Q: The target is an N-acetyltransferase from Trueperella, with this sequence: MPLRVEHNEAQARFEIFANDERVGLVEYVRNGDAVIFTHTEVSPSVSGQGVGTALVRSALDDVRERGLTAVPICPFVVGYLEKHIGDYRAEGGKVRGATSEDYALILW

The starting nanobody, numbered sequentially rather than by an antibody scheme, is: EVQLVESGGGVVQPGRSLRLSCAASGFTFSDSVMHWVRQAPGKGLEWIGNIDPDGGTAYNPSLKSLVTISRDDSTNTLYLQMNSLRAEDTAIYYCARIQYSTLDSPRRPYWGKGTLVTVSS

Predicted complex (target, then binder):
């Protein structure tokens, strides 16, 4: 099944499509160099097919390519990075933990 | 309609304790992560902490020894217990929730009206 990820900058999220149907998203809040990942959602219709992993991998690749810093808050992105942070950093990716200021910002 | 209504604020002397309440309606409270934030006069928002549906909490490290967040899902009520209050704790206190983006709906934060706590000798 072909998967396509698009960055919707206007809505501050990455979206993943299967057969041209939007089946998932990962939302962020931007502050300077930080891309704060707040929420990940995948349609139950494609659950367990690696759609969420593909989405988050593509989003983090984009953050790395832009020279920005990933800040994981949502559990899916946290979990992905627990497994992949070494490789991500070796490829030039920047990651930091969320702070109380980040939490205040995402409530805005 | 989502509503969050804080109460329990007022004037208290330094060193005292105070418990704030937040009455919630218009959404499934028991499934929601709930937050407390405050804003002191002339200052930005300060996150106090949150509580998840399982009762797990996280706190601003600078406040963690002074505050406790709890919830009662049977009454849809969120609580903030504050101890050893100081003048710098004077602020408007808000409860908040985020309605996260879905495939069909945008992300939307919801805030209560706030309750004023004044700590004055």
């Amino acid at each position: 099944m072909p998967l396509r990820v698009e960055h919707n900058e206007a809505q501050a999220r990455f979206e993943i499509f299967a057969n041209d149907e939007r089946v998932g998203l990962v939302e962020y809040v931007r502050n300077g160099d930080a891309v704060i990942f707040t929420h990940t959602e995948v349609s139950p219709s494609v659950s367990g097919q690696g759609v969420g992993t593909a989405l988050v991998r593509s989003a983090l690749d984009d953050v790395r390519e832009r020279g920005l810093t990933a800040v994981p808050i949502c559990p899916f992105v946290v979990g992905y990075l627990e497994k992949h942070i070494g490789d991500y950093r070796a490829e030039g990716g920047k990651v930091r933990g969320a702070t109380s200021e980040d939490y205040a910002l995402i409530l805005w | 309609e989502v509503q969050l209504v804080e109460s329990g604020g007022g004037v208290v002397q330094p060193g005292r304790s105070l418990r704030l309440s937040c009455a919630a309606s218009g959404f499934t409270f028991s499934d929601s992560v709930m937050h407390w934030v405050r804003q002191a006069p002339g200052k930005g928002l300060e996150w106090i902490g949150n509580i998840d549906p399982d009762g797990g909490t996280a706190y601003n490290p600078s406040l963690k020894s002074l505050v406790t967040i709890s919830r009662d899902d049977s009454t849809n009520t969120l609580y903030l217990q504050m101890n050893s209050l100081r003048a710098e704790d004077t602020a408007i206190y808000y409860c908040a929730r985020i309605q996260y983006s879905t495939l069909d709906s945008p992300r939307r934060p919801y805030w209560g009206k706030g309750t004023l706590v004044t700590v004055s000798s």

A: Every structure and effect described here is predicted, and none is measured.

Q: Does Y to H at position 100, in the nanobody's CDR3, hurt binding?

A: No, it is predicted to help. The tyrosine rests against the target's T38 and H39. Histidine keeps those contacts, and also meets the target's E27 and hydrogen-bonds to it. The binder's neighbouring S101 gains a backbone hydrogen bond to E27 too. A compact ring that can donate a hydrogen bond seems well suited to this acidic spot. H100 enters the working design.

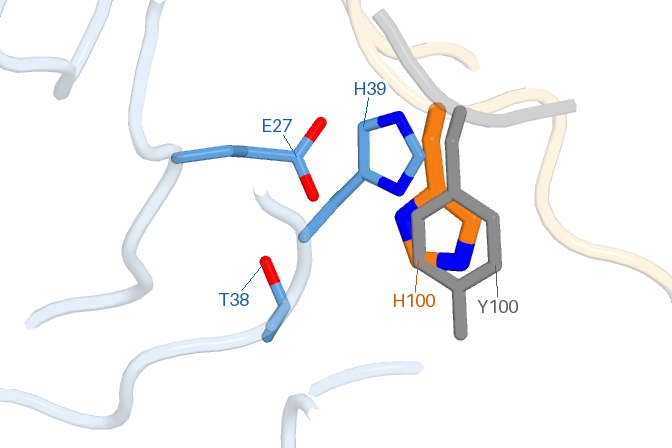
Y to H at position 100, with the old side chain gray, the new one orange, and target residues E27, T38 and H39 blue. Each close-up shows one of several predicted models, with close polar atoms joined by dashes; the description keeps to bonds found in a majority of the models.

Q: What's the binding outcome of T to A at position 28, in CDR1?

A: No meaningful shift is predicted. Neither residue makes steady contact with the target, which probably explains why the hydroxyl is dispensable. The working design keeps T28.

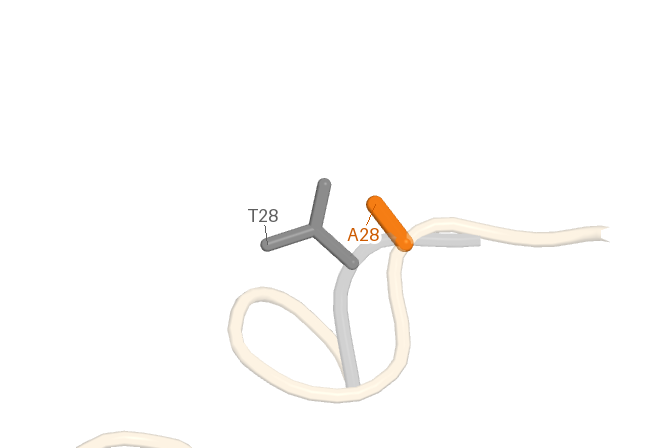
T to A at position 28, with no target residue near enough to be drawn.

Q: Consider H to N at position 100. Does it raise, lower, or preserve binding?

A: It lowers predicted binding sharply. The variant has no reliable bound structure, so its contacts are unknown. Asparagine can donate a hydrogen bond but lacks the ring that lies against the target's E27, T38 and H39, which suggests that polarity alone is not enough.

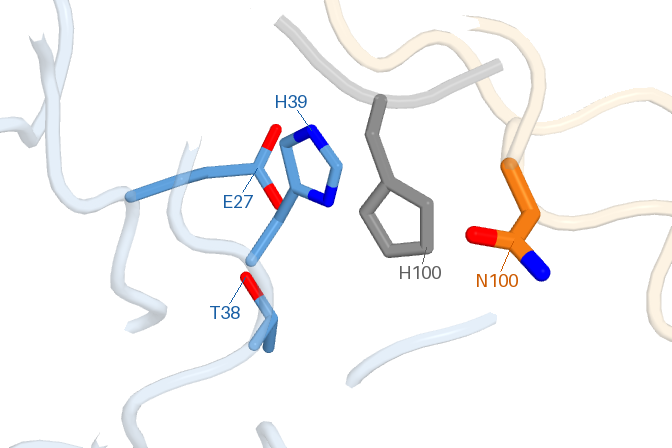
H to N at position 100, overlaid on the earlier design's pose beside target E27, T38 and H39.

Q: What would you expect S to Y at position 101, in CDR3, to do to binding strength, if anything?

A: Probably weaken it greatly. Serine fits against the target's L25 and E27, hydrogen-bonding to E27 through both side chain and backbone. The tyrosine variant cannot be placed with confidence. Its ring is plausibly too bulky here, and would carry the hydroxyl well beyond where serine holds it.

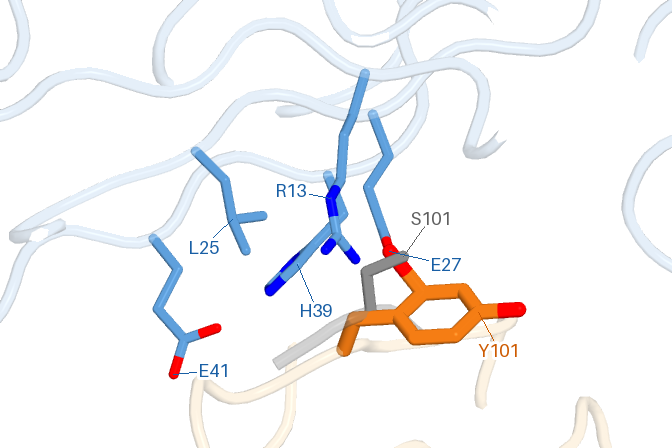
S to Y at position 101, with target R13, L25, E27, H39 and E41.

Q: Does A to Y at position 96, at the base of CDR3, hurt binding?

A: Yes, it is predicted to hurt badly. Alanine only grazes the target's L107, and no dependable complex emerges with tyrosine. Light contact need not mean spare room: a large ring might crowd either the target or the nanobody's own fold.

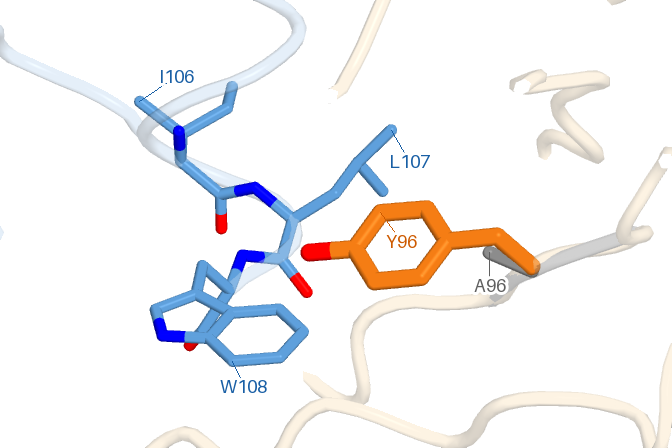
A to Y at position 96, overlaid on the earlier pose near target I106, L107 and W108.

Q: What's the binding outcome of H to P at position 100?

A: A large predicted reduction, with no trustworthy bound arrangement. Proline cannot supply histidine's hydrogen bond to the target's E27. It also restricts the backbone, which may distort the stretch of CDR3 that meets the target's strands.

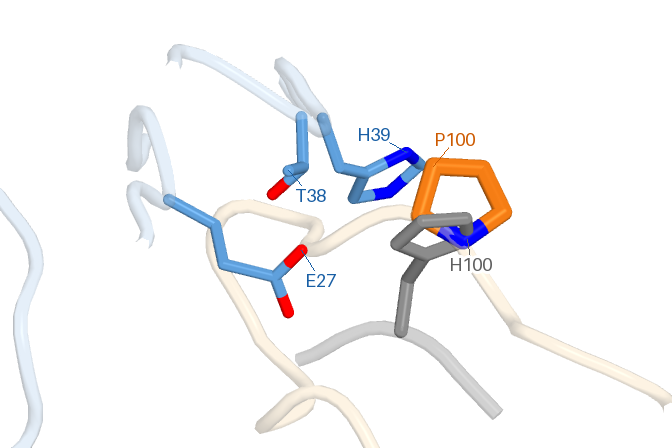
H to P at position 100, overlaid on the earlier pose beside target E27, T38 and H39.

Q: Consider H to V at position 35, in CDR1. Does it raise, lower, or preserve binding?

A: It lowers computed binding by a wide margin. Histidine lies against L107 in a target helix, while the valine variant's placement is uncertain. A hydrophobic residue might seem a natural partner for leucine, but short, branched valine may fail to reach it.

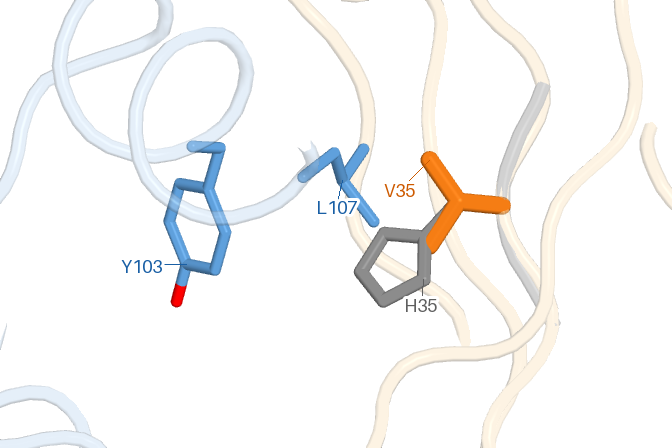
H to V at position 35, overlaid on the earlier pose near target Y103 and L107.

Q: What would you expect N to W at position 50, in CDR2, to do to binding?

A: Probably weaken it. Asparagine just brushes the target's Y103. Tryptophan could in principle stack against that ring, but the prediction settles on no clear complex. There may be too little space for so large a side chain.

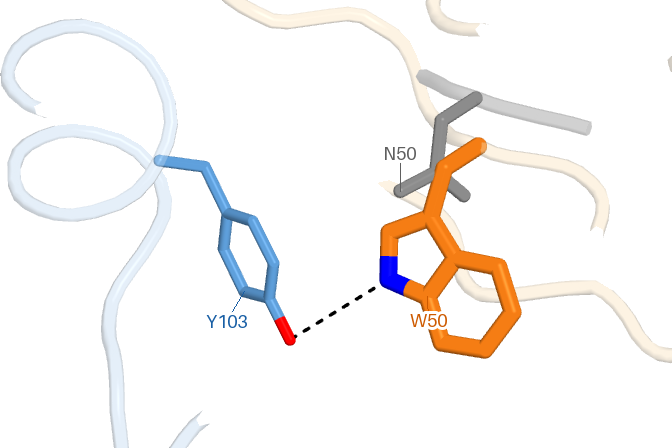
N to W at position 50, with target Y103.

Q: Does A to I at position 58, also in CDR2, hurt binding?

A: No, it helps in the prediction. Alanine has no steady target contact, whereas the longer isoleucine just reaches the target's Y103. A little hydrophobic contact with that ring may contribute, though so light a touch does not fully explain the gain. I58 joins H100 in the working design.

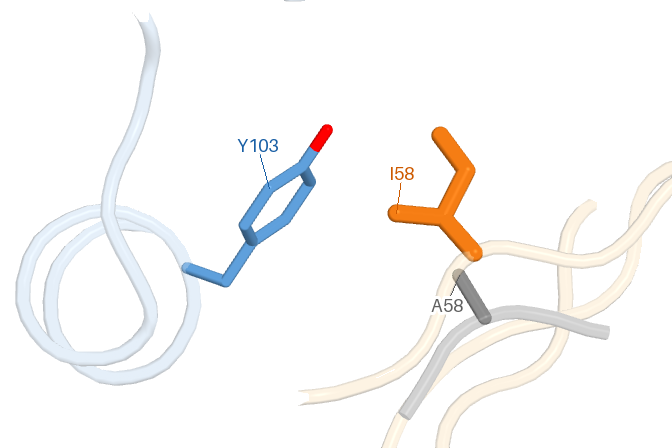
A to I at position 58, with target Y103.

Q: What's the binding outcome of H to F at position 100?

A: A predicted reduction. Phenylalanine still sits against the target's T38 and H39, but loses the packing and hydrogen bond with E27. Backbone hydrogen bonds from binder S101 to target E27 and from binder T102 to target R13 also disappear, although binder L103 gains contact with target L25. As with the original tyrosine, a ring appears enough to hold the arrangement together, while histidine adds the link to E27.

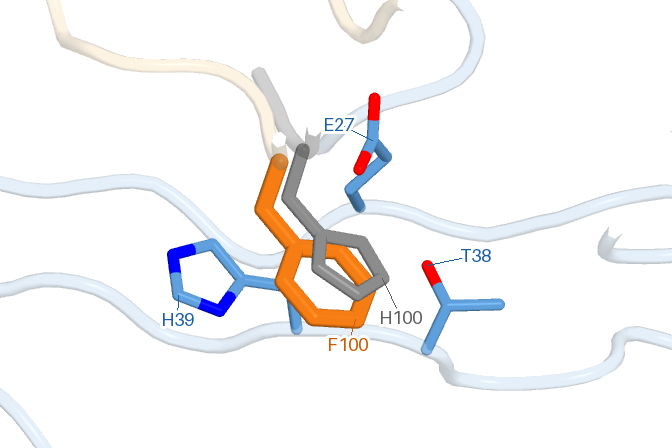
H to F at position 100, with target E27, T38 and H39.

Q: Consider L to F at position 103, in CDR3. Does it raise, lower, or preserve binding?

A: It raises predicted binding. Leucine lies along the target strand at R22, V23 and G24, with a backbone hydrogen bond to R22. Phenylalanine keeps all this and extends to the target's L25, while the binder's R107 gains contact with target V29. Because glycine has no side chain, the strand probably offers a flat patch that a broad ring covers well. F103 is carried into the working design.

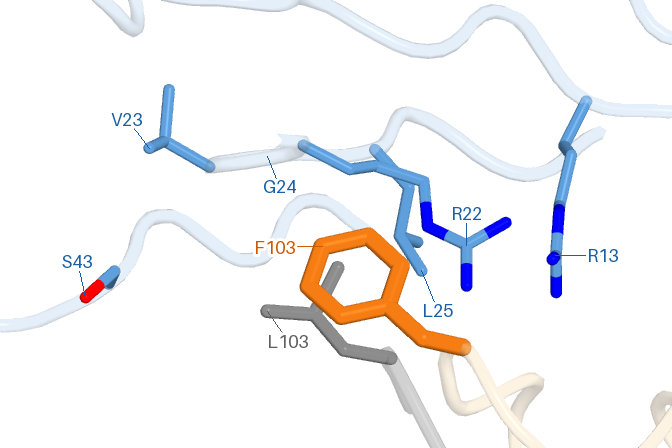
L to F at position 103, with target R13, R22, V23, G24, L25 and S43.

Q: What would you expect P to K at position 106, in CDR3, to do to binding?

A: Probably weaken it severely. Proline makes only glancing contact with the target's Q11, and the lysine variant has no reliable placement. That contact hardly explains the loss, so proline's rigidity may matter for the shape of the loop.

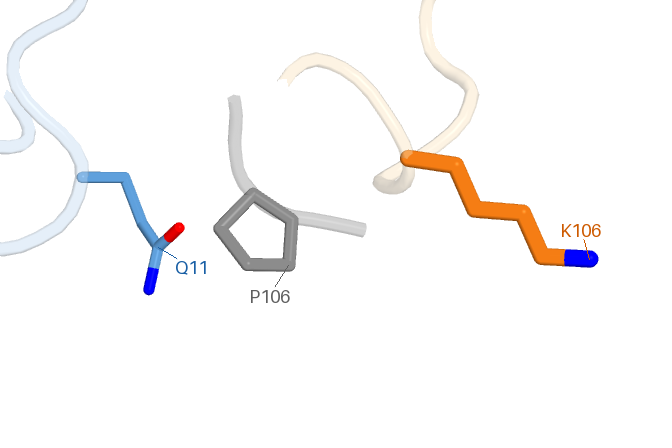
P to K at position 106, overlaid on the earlier pose near target Q11.

Q: Does R to M at position 107, in CDR3, hurt binding?

A: Yes, predicted binding suffers heavily. Arginine lies against the target's E27 and V29, forms a salt bridge with E27, and hydrogen-bonds to the backbone of target I106, so it spans strand and helix. Methionine yields no convincing complex. It is long and flexible too, but lacks the charge and hydrogen-bond donors that this site seems to need.

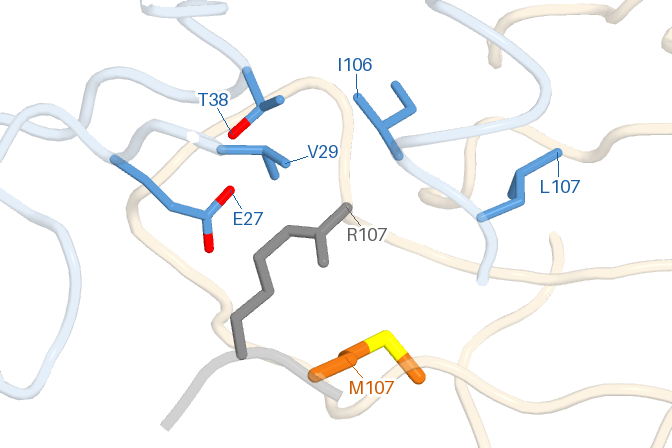
R to M at position 107, overlaid on the earlier pose among target E27, V29, T38, I106 and L107.

Q: What's the binding outcome of R to E at position 107?

A: A steep predicted reduction, with the bound structure left uncertain. Glutamate can replace neither arginine's salt bridge nor its hydrogen bond to the target backbone, and its negative charge would probably repel the target's E27.

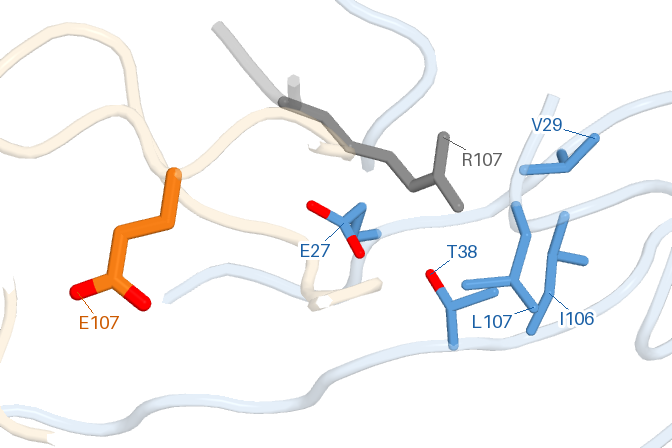
R to E at position 107, overlaid on the earlier pose among target E27, V29, T38, I106 and L107.

Q: Consider R to S at position 107. Does it raise, lower, or preserve binding?

A: It greatly lowers modelled binding, again without a dependable complex. Serine is polar but uncharged, and probably too short to link the target's E27 and I106. Together, these replacements suggest that arginine's reach and positively charged tip both matter.

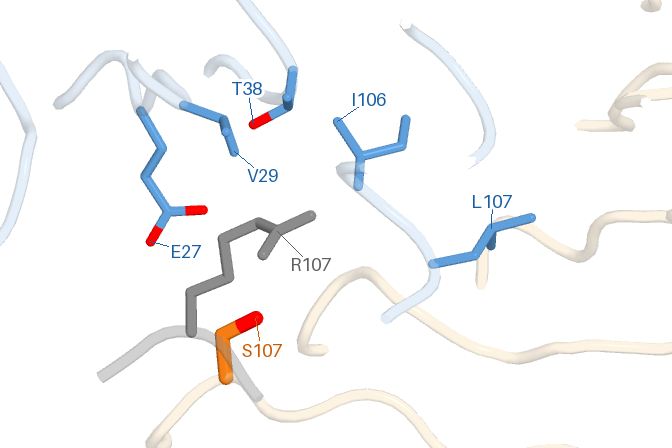
R to S at position 107, with target E27, V29, T38, I106 and L107.

Q: What would you expect P to M at position 109, in CDR3, to do to binding?

A: Probably weaken it a great deal. Both residues rest on the target's L107, but with methionine the binder's R107 loses contact with target V29. That seems a small change for so large a drop. Proline may brace the loop in a way that positions the arginine.

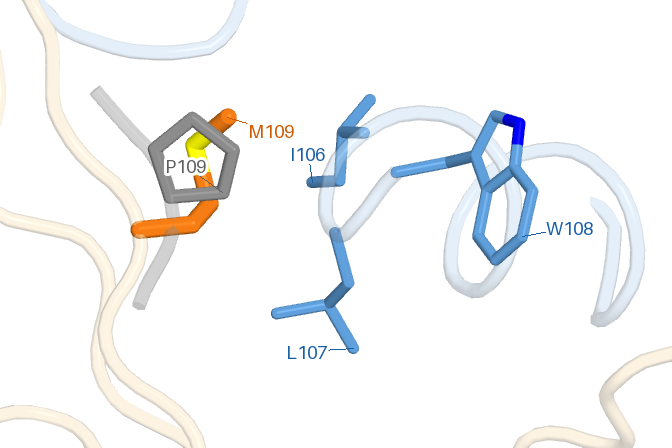
P to M at position 109, with target I106, L107 and W108.

Q: Does I to M at position 98, in CDR3, hurt binding?

A: Yes, it is predicted to hurt. Isoleucine nestles against the target's I106 and L107. Methionine keeps only L107, and the binder's P109 loses its own contact with that leucine. Both side chains are hydrophobic, so isoleucine's stiffer, branched shape is the likely advantage.

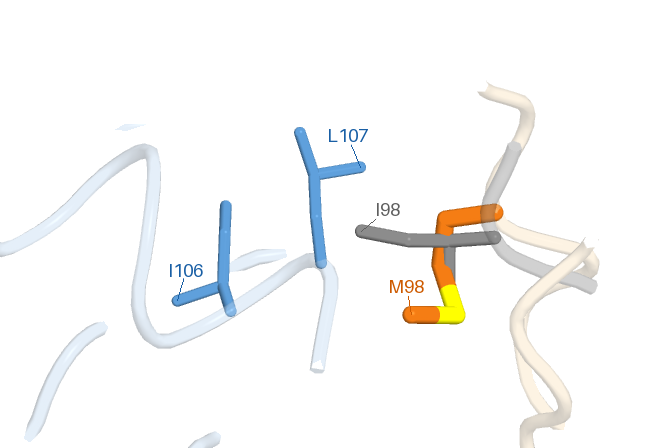
I to M at position 98, with target I106 and L107.

Q: What's the binding outcome of S to Y at position 101, now that the working design includes I58 and F103?

A: A large predicted reduction, as in the earlier trial, and still no clear bound structure. The intervening replacements apparently neither make room for tyrosine nor offset the loss of serine's close fit with the target's E27.

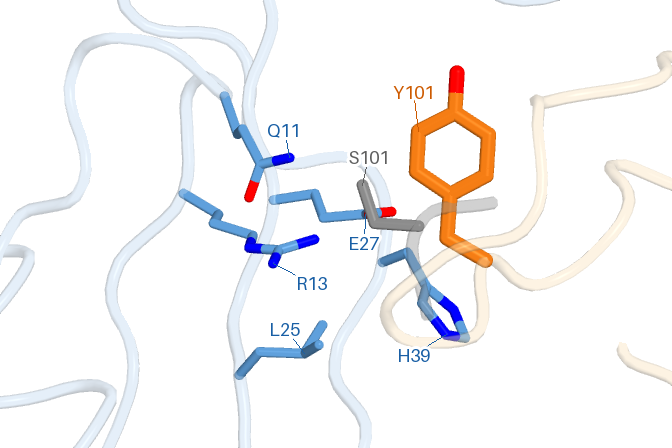
S to Y at position 101, with target Q11, R13, L25, E27 and H39.

Q: Consider T to W at position 102, in CDR3. Does it raise, lower, or preserve binding?

A: It lowers predicted binding drastically. Threonine hydrogen-bonds through its backbone to the target's R13, and the tryptophan variant cannot be reliably positioned. A backbone bond can survive a change of side chain, so the trouble may be bulk that displaces the loop.

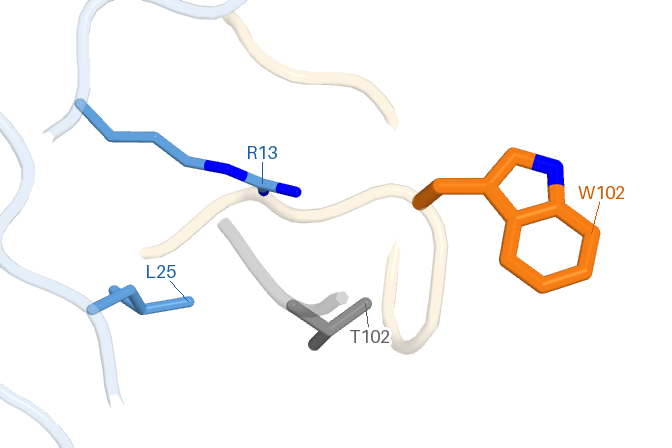
T to W at position 102, overlaid on the earlier pose near target R13 and L25.

Q: Which design comes out best overall?

A: The working design with Y to H at position 100, A to I at position 58 and L to F at position 103. It is predicted to bind far better than the start, and its interface is modelled with confidence.

Its sequence is: EVQLVESGGGVVQPGRSLRLSCAASGFTFSDSVMHWVRQAPGKGLEWIGNIDPDGGTIYNPSLKSLVTISRDDSTNTLYLQMNSLRAEDTAIYYCARIQHSTFDSPRRPYWGKGTLVTVSS

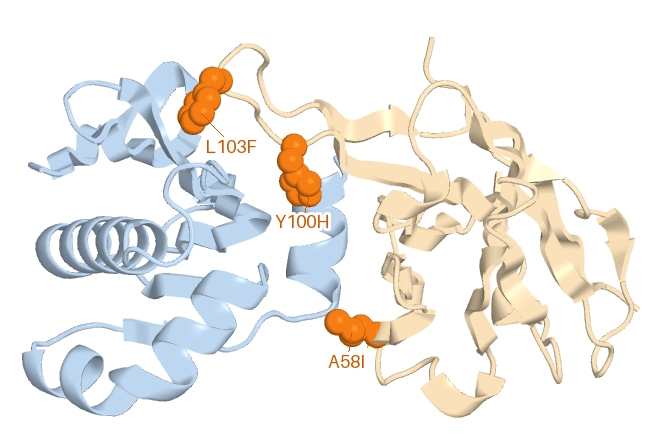
The whole final complex, with the target pale blue, the binder pale orange, and side chains that differ from the start as orange spheres.

Q: What does this target want from a binder?

A: The predictions favor a polar cluster around the target's E27, supplied by CDR3: a hydrogen-bonding histidine ring at 100, a small serine at 101, and a long, positive arginine at 107. Alongside it, they prefer phenylalanine to leucine at binder position 103, covering the target strand from R22 to L25, while binder T102 holds target R13 through its backbone.

On the target's helix and the tail beyond it, they favor well-fitted, mostly hydrophobic contact. The binder's H35, I98, P109 and W111 gather around target L107, with branched I98 also reaching I106. In the framework, W47 covers target S100, Y103 and A104, N60 meets target S100, and L45 meets target W108, though no trial tests the framework. Isoleucine is preferred to alanine at the edge, at binder position 58.

The predictions argue against large aromatics at binder positions 50, 96, 101 and 102, against giving up the bonds to the target's E27, and against valine at 35 or methionine at 98. They also favor keeping the binder's prolines at 106 and 109, which may matter more for loop shape than for what they touch.